Biochemist: The target is the flagellar FliJ protein from Hirschia: MKSLPTLIKLAQRNIDMIAVEIAKSQAHIEELRMKKASGQAKMDVEQAMAEDELDLNMLGSMPAYIARQKWENERIEAKIAEIEQSISHVRERLILAYQEKSKLENLEAKYDFRAKQDLNTKEQAQLDEAALTRRA

The starting nanobody is: QVQLAETGGGLVQPGGARTLSCAASESVSSFLLMGWYRQAPGKPRELVAEIYRGGVLFYGDSLKGRFTISRDNAANTVNLQMNNLAPEDTALYYCNAHSLPLGDLDEYWGQGTQVTVSS

Backbone model:
């Protein structure tokens, strides 16, 4: 059986691994949000240029461009929602991992307290025995 | 008894920003997690954001990246920065904390602070 300090270290490592999983997923969401924002900014600029210059080629292709950008944004939002749903399931795992570590830490504290009490009792008994023998 | 106190609510115009603060009677770093929930009239209470002891963050799905949670150990607060507020963000915002005093998960709530976004 592994010692309590070892089990506590293993419990912490599990927490750290879950935290890394969450951090990677959150970074992916941020990347997707940046991609969406960049595409929207580009579309706004191109729409303003088409309206300002009255370019017949740009005006003729603008509905298809806008439709493609809307489709891409919907795809990005769907992917973000999928990742967010996956992260919500990981939340329960993180809470359970912290609960497990806390239970092990509380058990260790109980054993340390009992061991200190047992040592104090043995020391008192040894001191009492030594005092009786010396007087004898 | 743990006590949580929210501040920073009030009336905000659409597009505005606001920071909510939650002060705790215990060190904010001693909880397993602290966070914010909100409840709009006629809707269930929903998670806005939470921060774990190790710094891991969770955000509610409906926030669209507009909100940020942070822990300020010096001020002993957990803060919610809300940007680009809209009428749908109108709600009573609650501070929440969880602790593990004996391995059991204890939960605490504040009284709430109202945020109202009106045109």
């Amino acid at each position: 059986m592994k010692s309590l300090p070892t089990l506590i270290k293993l419990a912490q490592r599990n927490i750290d691994m879950i935290a890394v999983e969450i951090a990677k997923s959150q970074a992916h969401i941020e990347e997707l949000r940046m991609k969406k924002a960049s595409g929207q900014a580009k579309m706004d600029v191109e729409q303003a240029m088409a309206e300002d210059e009255l370019d017949l080629n740009m005006l003729g292709s603008m509905p298809a461009y806008i439709a493609r950008q809307k489709w891409e944004n919907e795809r990005i939002e769907a992917k973000i929602a999928e990742i967010e749903q996956s992260i919500s399931h990981v939340r329960e795992r993180l809470i359970l991992a912290y609960q497990e570590k806390s239970k092990l830490e509380n058990l260790e504290a109980k054993y340390d307290f009992r061991a200190k009490q047992d040592l104090n009792t043995k020391e008192q008994a040894q001191l009492d025995e030594a005092a009786l023998t010396r007087r004898a | 008894q743990v006590q949580l106190a929210e501040t920073g609510g009030g009336l905000v115009q659409p597009g505005g920003a606001r920071t909510l603060s939650c002060a705790a009677s215990e060190s904010v770093s001693s909880f397993l997690l602290m966070g914010w929930y909100r409840q709009a009239p006629g809707k269930p209470r929903e998670l806005v954001a939470e921060i774990y002891r190790g710094g891991v963050l969770f955000y509610g799905d409906s926030l669209k990246g507009r909100f940020t949670i942070s822990r300020d150990n010096a001020a002993n607060t957990v803060n919610l920065q809300m940007n680009n507020l809209a009428p749908e963000d109108t709600a009573l915002y609650y501070c929440n904390a969880h602790s593990l005093p004996l391995g059991d998960l204890d939960e605490y709530w504040g009284q709430g602070t109202q945020v109202t976004v009106s045109s």

Structural biologist: All structures and effects here come from comparing computationally predicted interfaces, not from measurements.

Biochemist: Numbering each chain sequentially, what does Y52->I in the binder's CDR2 do?

Structural biologist: It is predicted to improve binding, and becomes the reference. The tyrosine lies against target L94, I95 and Y98. Isoleucine keeps L94 and Y98, while binder L33 takes over I95 and binder R53 gains a backbone hydrogen bond to Y98. A smaller hydrophobic side chain may let its neighbours settle closer to the helix.

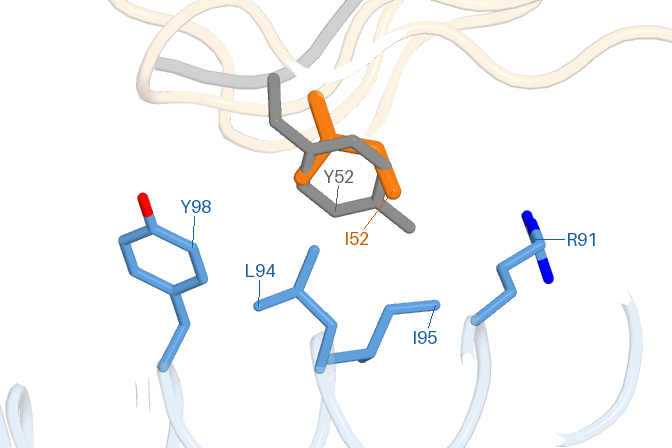
Y52->I beside target R91, L94, I95 and Y98, with the old side chain gray, the new one orange and target residues blue. Dashes in these pictures mark polar contacts in a single prediction; the text goes by what most predictions agree on, which may be fewer bonds.

Biochemist: What about G54->S in CDR2 with P101->R in CDR3?

Structural biologist: That variant ranks about the same, so the reference stays. Position 54 goes from grazing target Y98 to making a backbone hydrogen bond with it, but binder R53 loses its own. Arginine brushes target S102, where proline has no steady contact, and binder L102 swaps its hydrogen bond to target N106 for packing. The gains and losses seem to cancel.

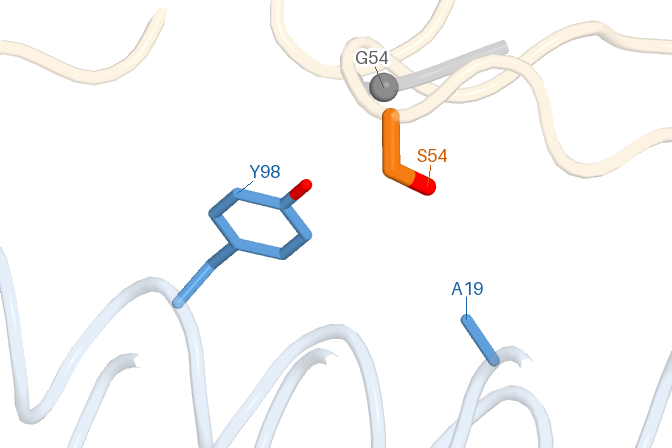
G54->S with target A19 and Y98.

Biochemist: And L105->K, alone in CDR3?

Structural biologist: It is expected to hurt badly. The leucine only skims target I95 and Q99, yet with lysine the binder cannot be placed reliably. Such light contacts hardly explain the loss, though a charge may be unwelcome beside the hydrophobic I95.

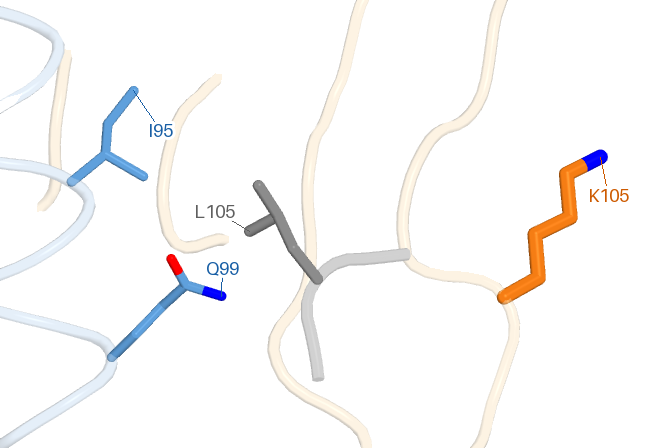
L105->K laid onto the earlier pose, with target I95 and Q99.

Biochemist: How does L100->F in the same loop fare?

Structural biologist: It ranks far worse. Leucine nestles among target Y98, Q99 and S102, whereas phenylalanine leaves no dependable binding arrangement. Both are hydrophobic, so I suspect the broad, rigid ring is a poor fit.

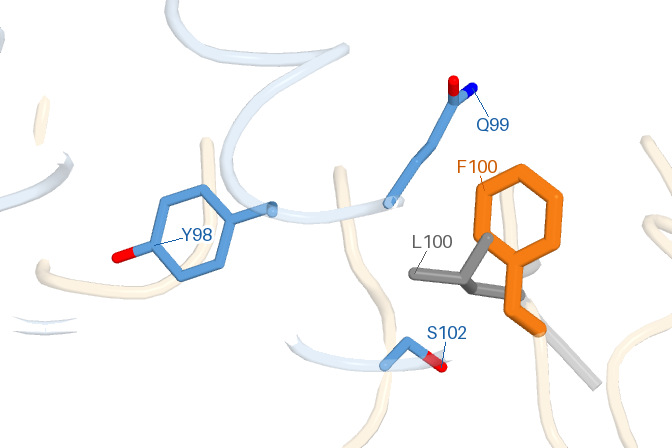
L100->F with target Y98, Q99 and S102.

Biochemist: Suppose I52->L and F58->T in CDR2 come with L105->Q in CDR3?

Structural biologist: Together they are predicted to impair binding severely. In the reference, binder I52 meets target L94 and Y98, F58 covers target I22, I87 and R91, and L105 sits at the edge of the contact. The variant has no convincing placement. Threonine probably cannot cover what the ring does, but its effect is not isolated.

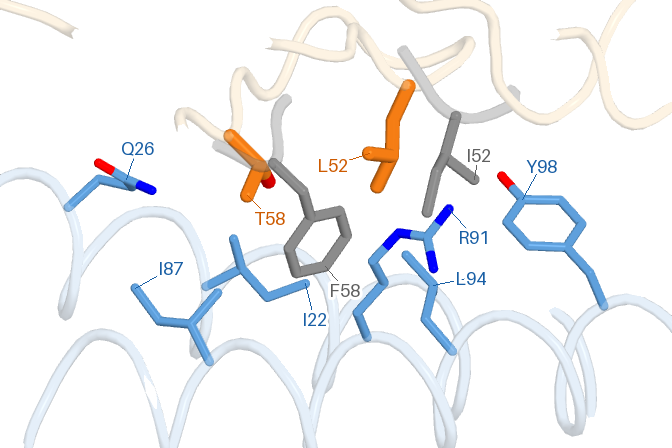
F58->T and I52->L with target I22, Q26, I87, R91, L94 and Y98.

Biochemist: What happens with F58->N plus L102->R and G103->R in CDR3?

Structural biologist: They are expected to reduce affinity greatly, and no clear complex emerges. The aromatic packing at 58 is removed, and the substitutions alter two residues that make backbone hydrogen bonds: binder L102 with target N106, and G103 with target S102. Adjacent arginines might also be repelled by target K103. Any of these could contribute.

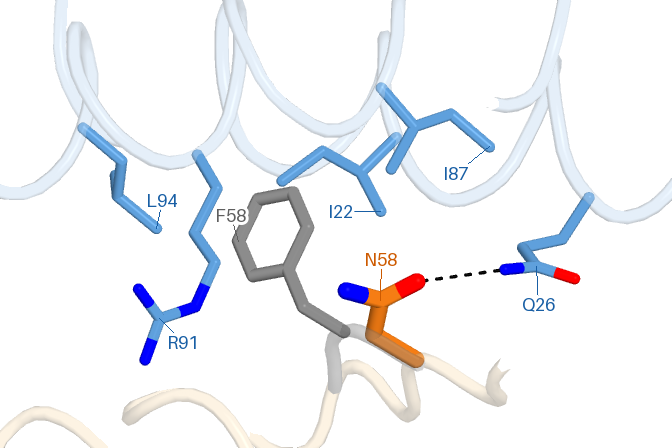
F58->N with target I22, Q26, I87, R91 and L94.

Biochemist: How about L33->M in CDR1 with L102->G?

Structural biologist: This pair ranks better and is carried into the reference. Methionine rests on target I95, as leucine does. Glycine gives up the hydrogen bond to target N106 and only grazes S102, K103 and N106, while binder L100 gains a backbone hydrogen bond to target S102. A more flexible loop may sit better, or methionine may adapt better to I95; the two cannot be separated here.

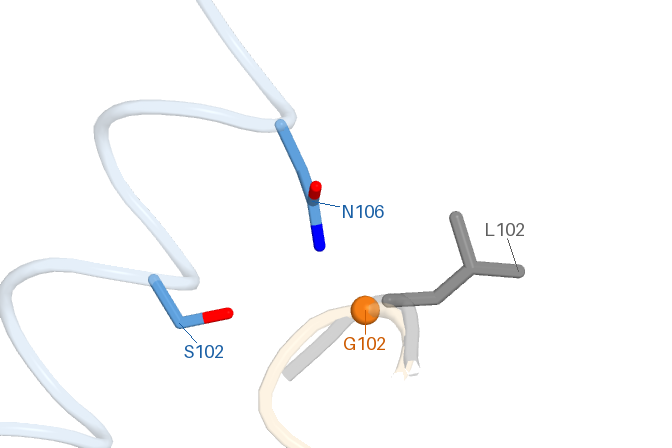
L102->G with target S102 and N106.

Biochemist: What do M33->Y, I52->E and F58->D do across CDR1 and CDR2?

Structural biologist: They are expected to hurt severely. The old residues together cover target I22, I87, R91, L94, I95 and Y98, and the variant finds no reliable position. Burying two carboxylates on this largely hydrophobic surface is probably costly, even near R91, and tyrosine may add crowding.

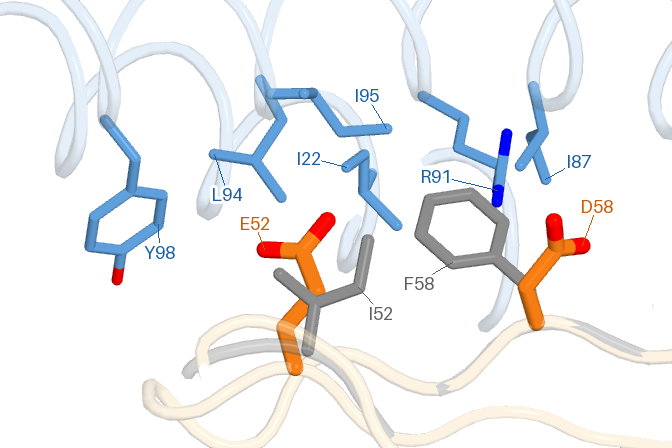
F58->D and I52->E laid onto the earlier pose, with target I22, I87, R91, L94, I95 and Y98.

Biochemist: And L100->F on the current reference?

Structural biologist: Again it ranks far worse. Leucine now has a backbone hydrogen bond to target S102 as well as its packing against Y98, Q99 and S102, and phenylalanine leaves the whole placement uncertain. The nearby glycine at binder position 102 apparently does not make room for the ring.

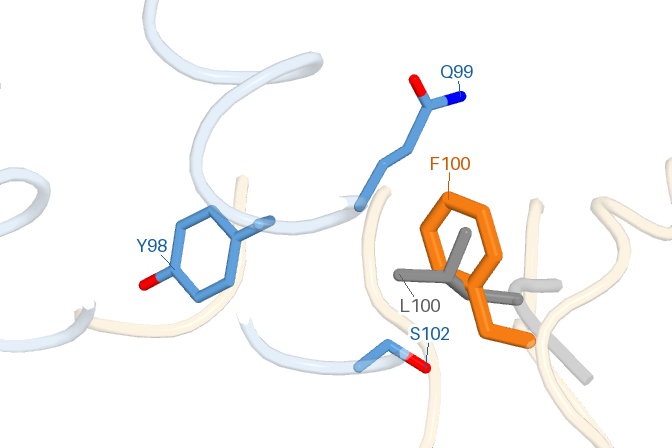
L100->F beside target Y98, Q99 and S102.

Biochemist: What of L32->I in CDR1 with G102->A in CDR3?

Structural biologist: The combination is predicted to impair binding sharply. Binder L32 leans on target Y98, and G102 lightly touches target S102, K103 and N106; afterwards no trustworthy arrangement remains. Isoleucine branches closer to the backbone, which may spoil the fit, or alanine may restrict the loop. Size alone at 102 is an unlikely cause, since earlier designs accommodate leucine there.

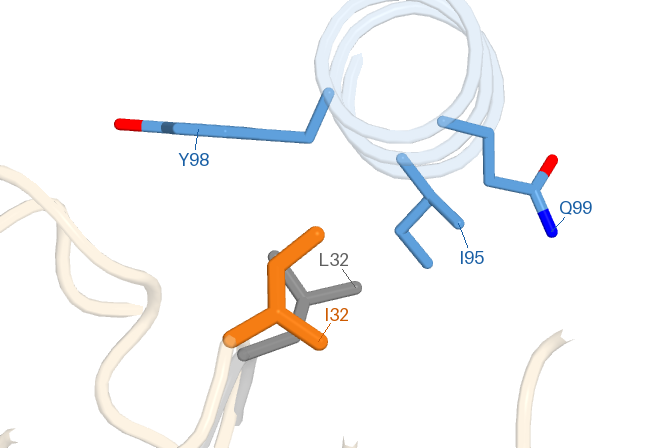
L32->I with target I95, Y98 and Q99.

Biochemist: What about L57->I in CDR2 with P101->R and L105->I in CDR3?

Structural biologist: These are expected to enhance affinity, and all three enter the reference. Position 57 keeps its backbone hydrogen bond to target Q26, and arginine adds a glancing contact with target S102. I105 sits against target Q99, which leucine only skims. The backbone hydrogen bond to target S102 also passes from binder L100 to G102. Closer packing at 105 is a plausible cause, though no variant isolates it.

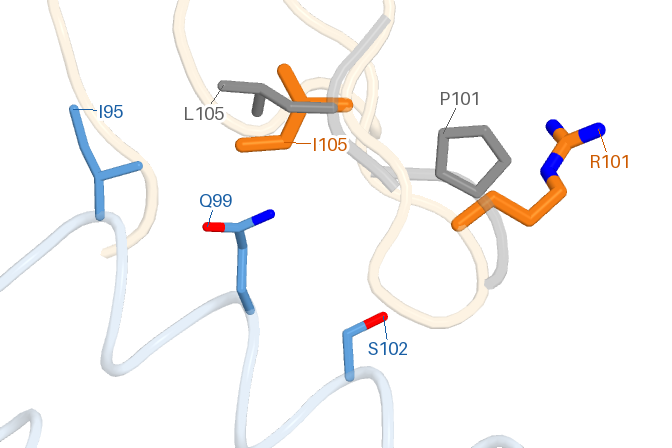
L105->I and P101->R with target I95, Q99 and S102.

Biochemist: How do L100->Y and G102->S in CDR3 compare?

Structural biologist: They rank far worse, with no credible docking. That puts in doubt both the leucine's site against target Y98, Q99 and S102 and the glycine's hydrogen bond to S102. The result fits the trouble with rings at 100, although serine may contribute.

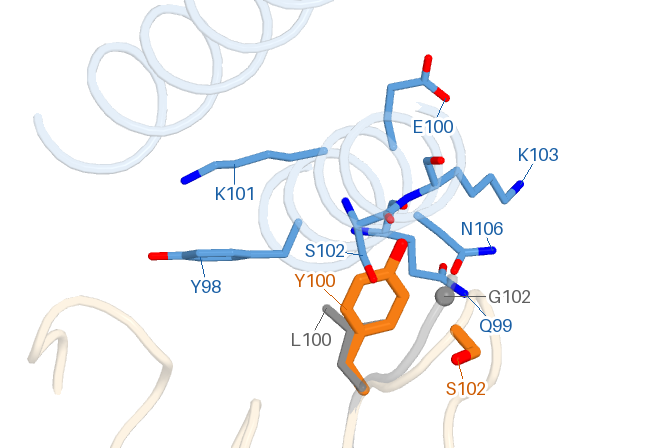
L100->Y and G102->S laid onto the earlier pose, with target Y98 through K103 and N106.

Biochemist: And V56->I in CDR2 with L100->P and R101->S?

Structural biologist: This variant is expected to reduce affinity steeply, and its position on the target is unresolved. Binder V56 fits among target A19, I22 and L94, where extra bulk might crowd. Proline removes the leucine that meets target Y98, Q99 and S102, and constrains the backbone. R101 has little contact to lose, so I suspect the other two substitutions more.

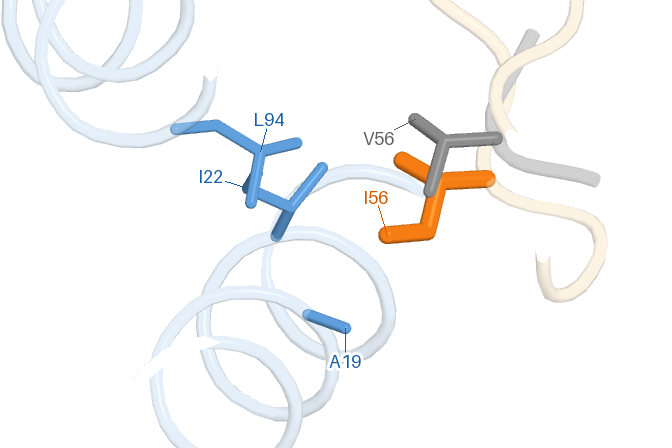
V56->I with target A19, I22 and L94.

Biochemist: What does G103->L in CDR3 do by itself?

Structural biologist: It ranks worse, and the binder sits differently. Glycine makes backbone hydrogen bonds to target Q99 and S102. Leucine instead makes one to target H28 and lies against target L32, R75 and K79. The original loop arrangement may need glycine's small size or backbone freedom.

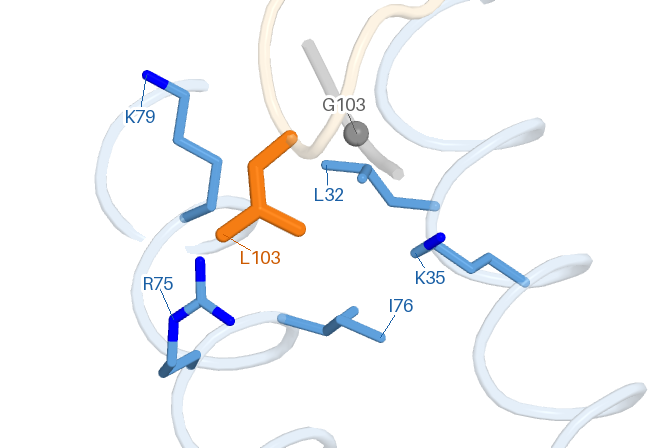
G103->L with the old binder laid onto the new pose, beside target L32, K35, R75, I76 and K79.

Biochemist: What about M33->Q in CDR1 with I105->Q in CDR3?

Structural biologist: The pair is expected to hurt greatly. Methionine's packing against target I95 fades to light contact with R91 and I95, and position 105 loses its hold on target Q99. Binder F58 gains target L94, but binder L100 loses target Y98 and S102, and G102 loses its hydrogen bond. Polar amides seem to be poor replacements for these hydrophobic supports.

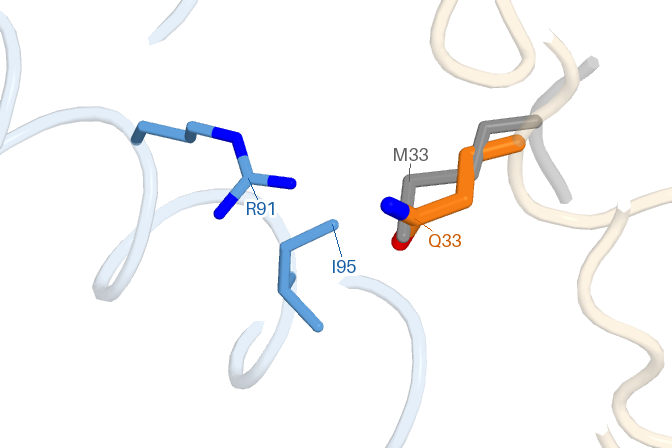
M33->Q with target R91 and I95.

Biochemist: Which design is best overall?

Structural biologist: The one carrying L33->M, Y52->I, L57->I, P101->R, L102->G and L105->I. It ranks far better than the start, with a moderately confident predicted interface.

Its sequence is: QVQLAETGGGLVQPGGARTLSCAASESVSSFLMMGWYRQAPGKPRELVAEIIRGGVIFYGDSLKGRFTISRDNAANTVNLQMNNLAPEDTALYYCNAHSLRGGDIDEYWGQGTQVTVSS

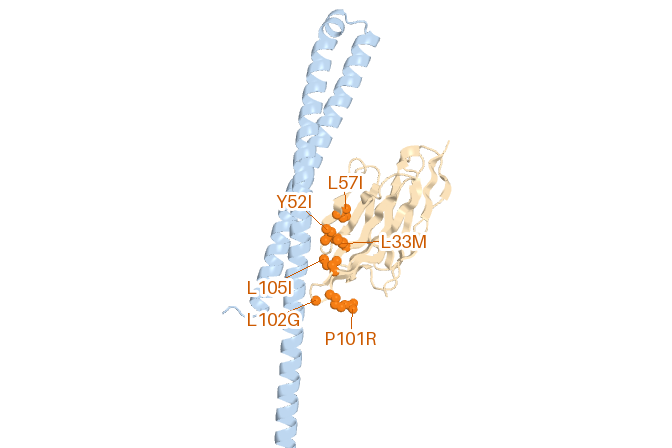
The final complex, with the target pale blue, the binder pale orange and side chains that differ from the start as orange spheres.

Biochemist: So what does this target want from a binder?

Structural biologist: The predictions favor closely fitted hydrophobic side chains against its helices. In CDR2, that means compact I52 on target L94 and Y98, V56 on target A19, I22 and L94, and aromatic F58 across target I22, I87 and R91. CDR1 adds L32 on target Y98 and M33 on target I95. Binder E50 forms a salt bridge with target R91, while binder D61 sits near the like-charged target E84; neither is varied.

In CDR3 they favor leucine at 100, an aliphatic residue at 105, and glycines at 102 and 103, whose backbones hydrogen bond to the target's Q99 and S102 patch. They disfavor rings at 100, lysine at 105 and leucine at 103. On the less direct evidence of combined substitutions, they also favor keeping polar or charged side chains out of positions 33, 52 and 58.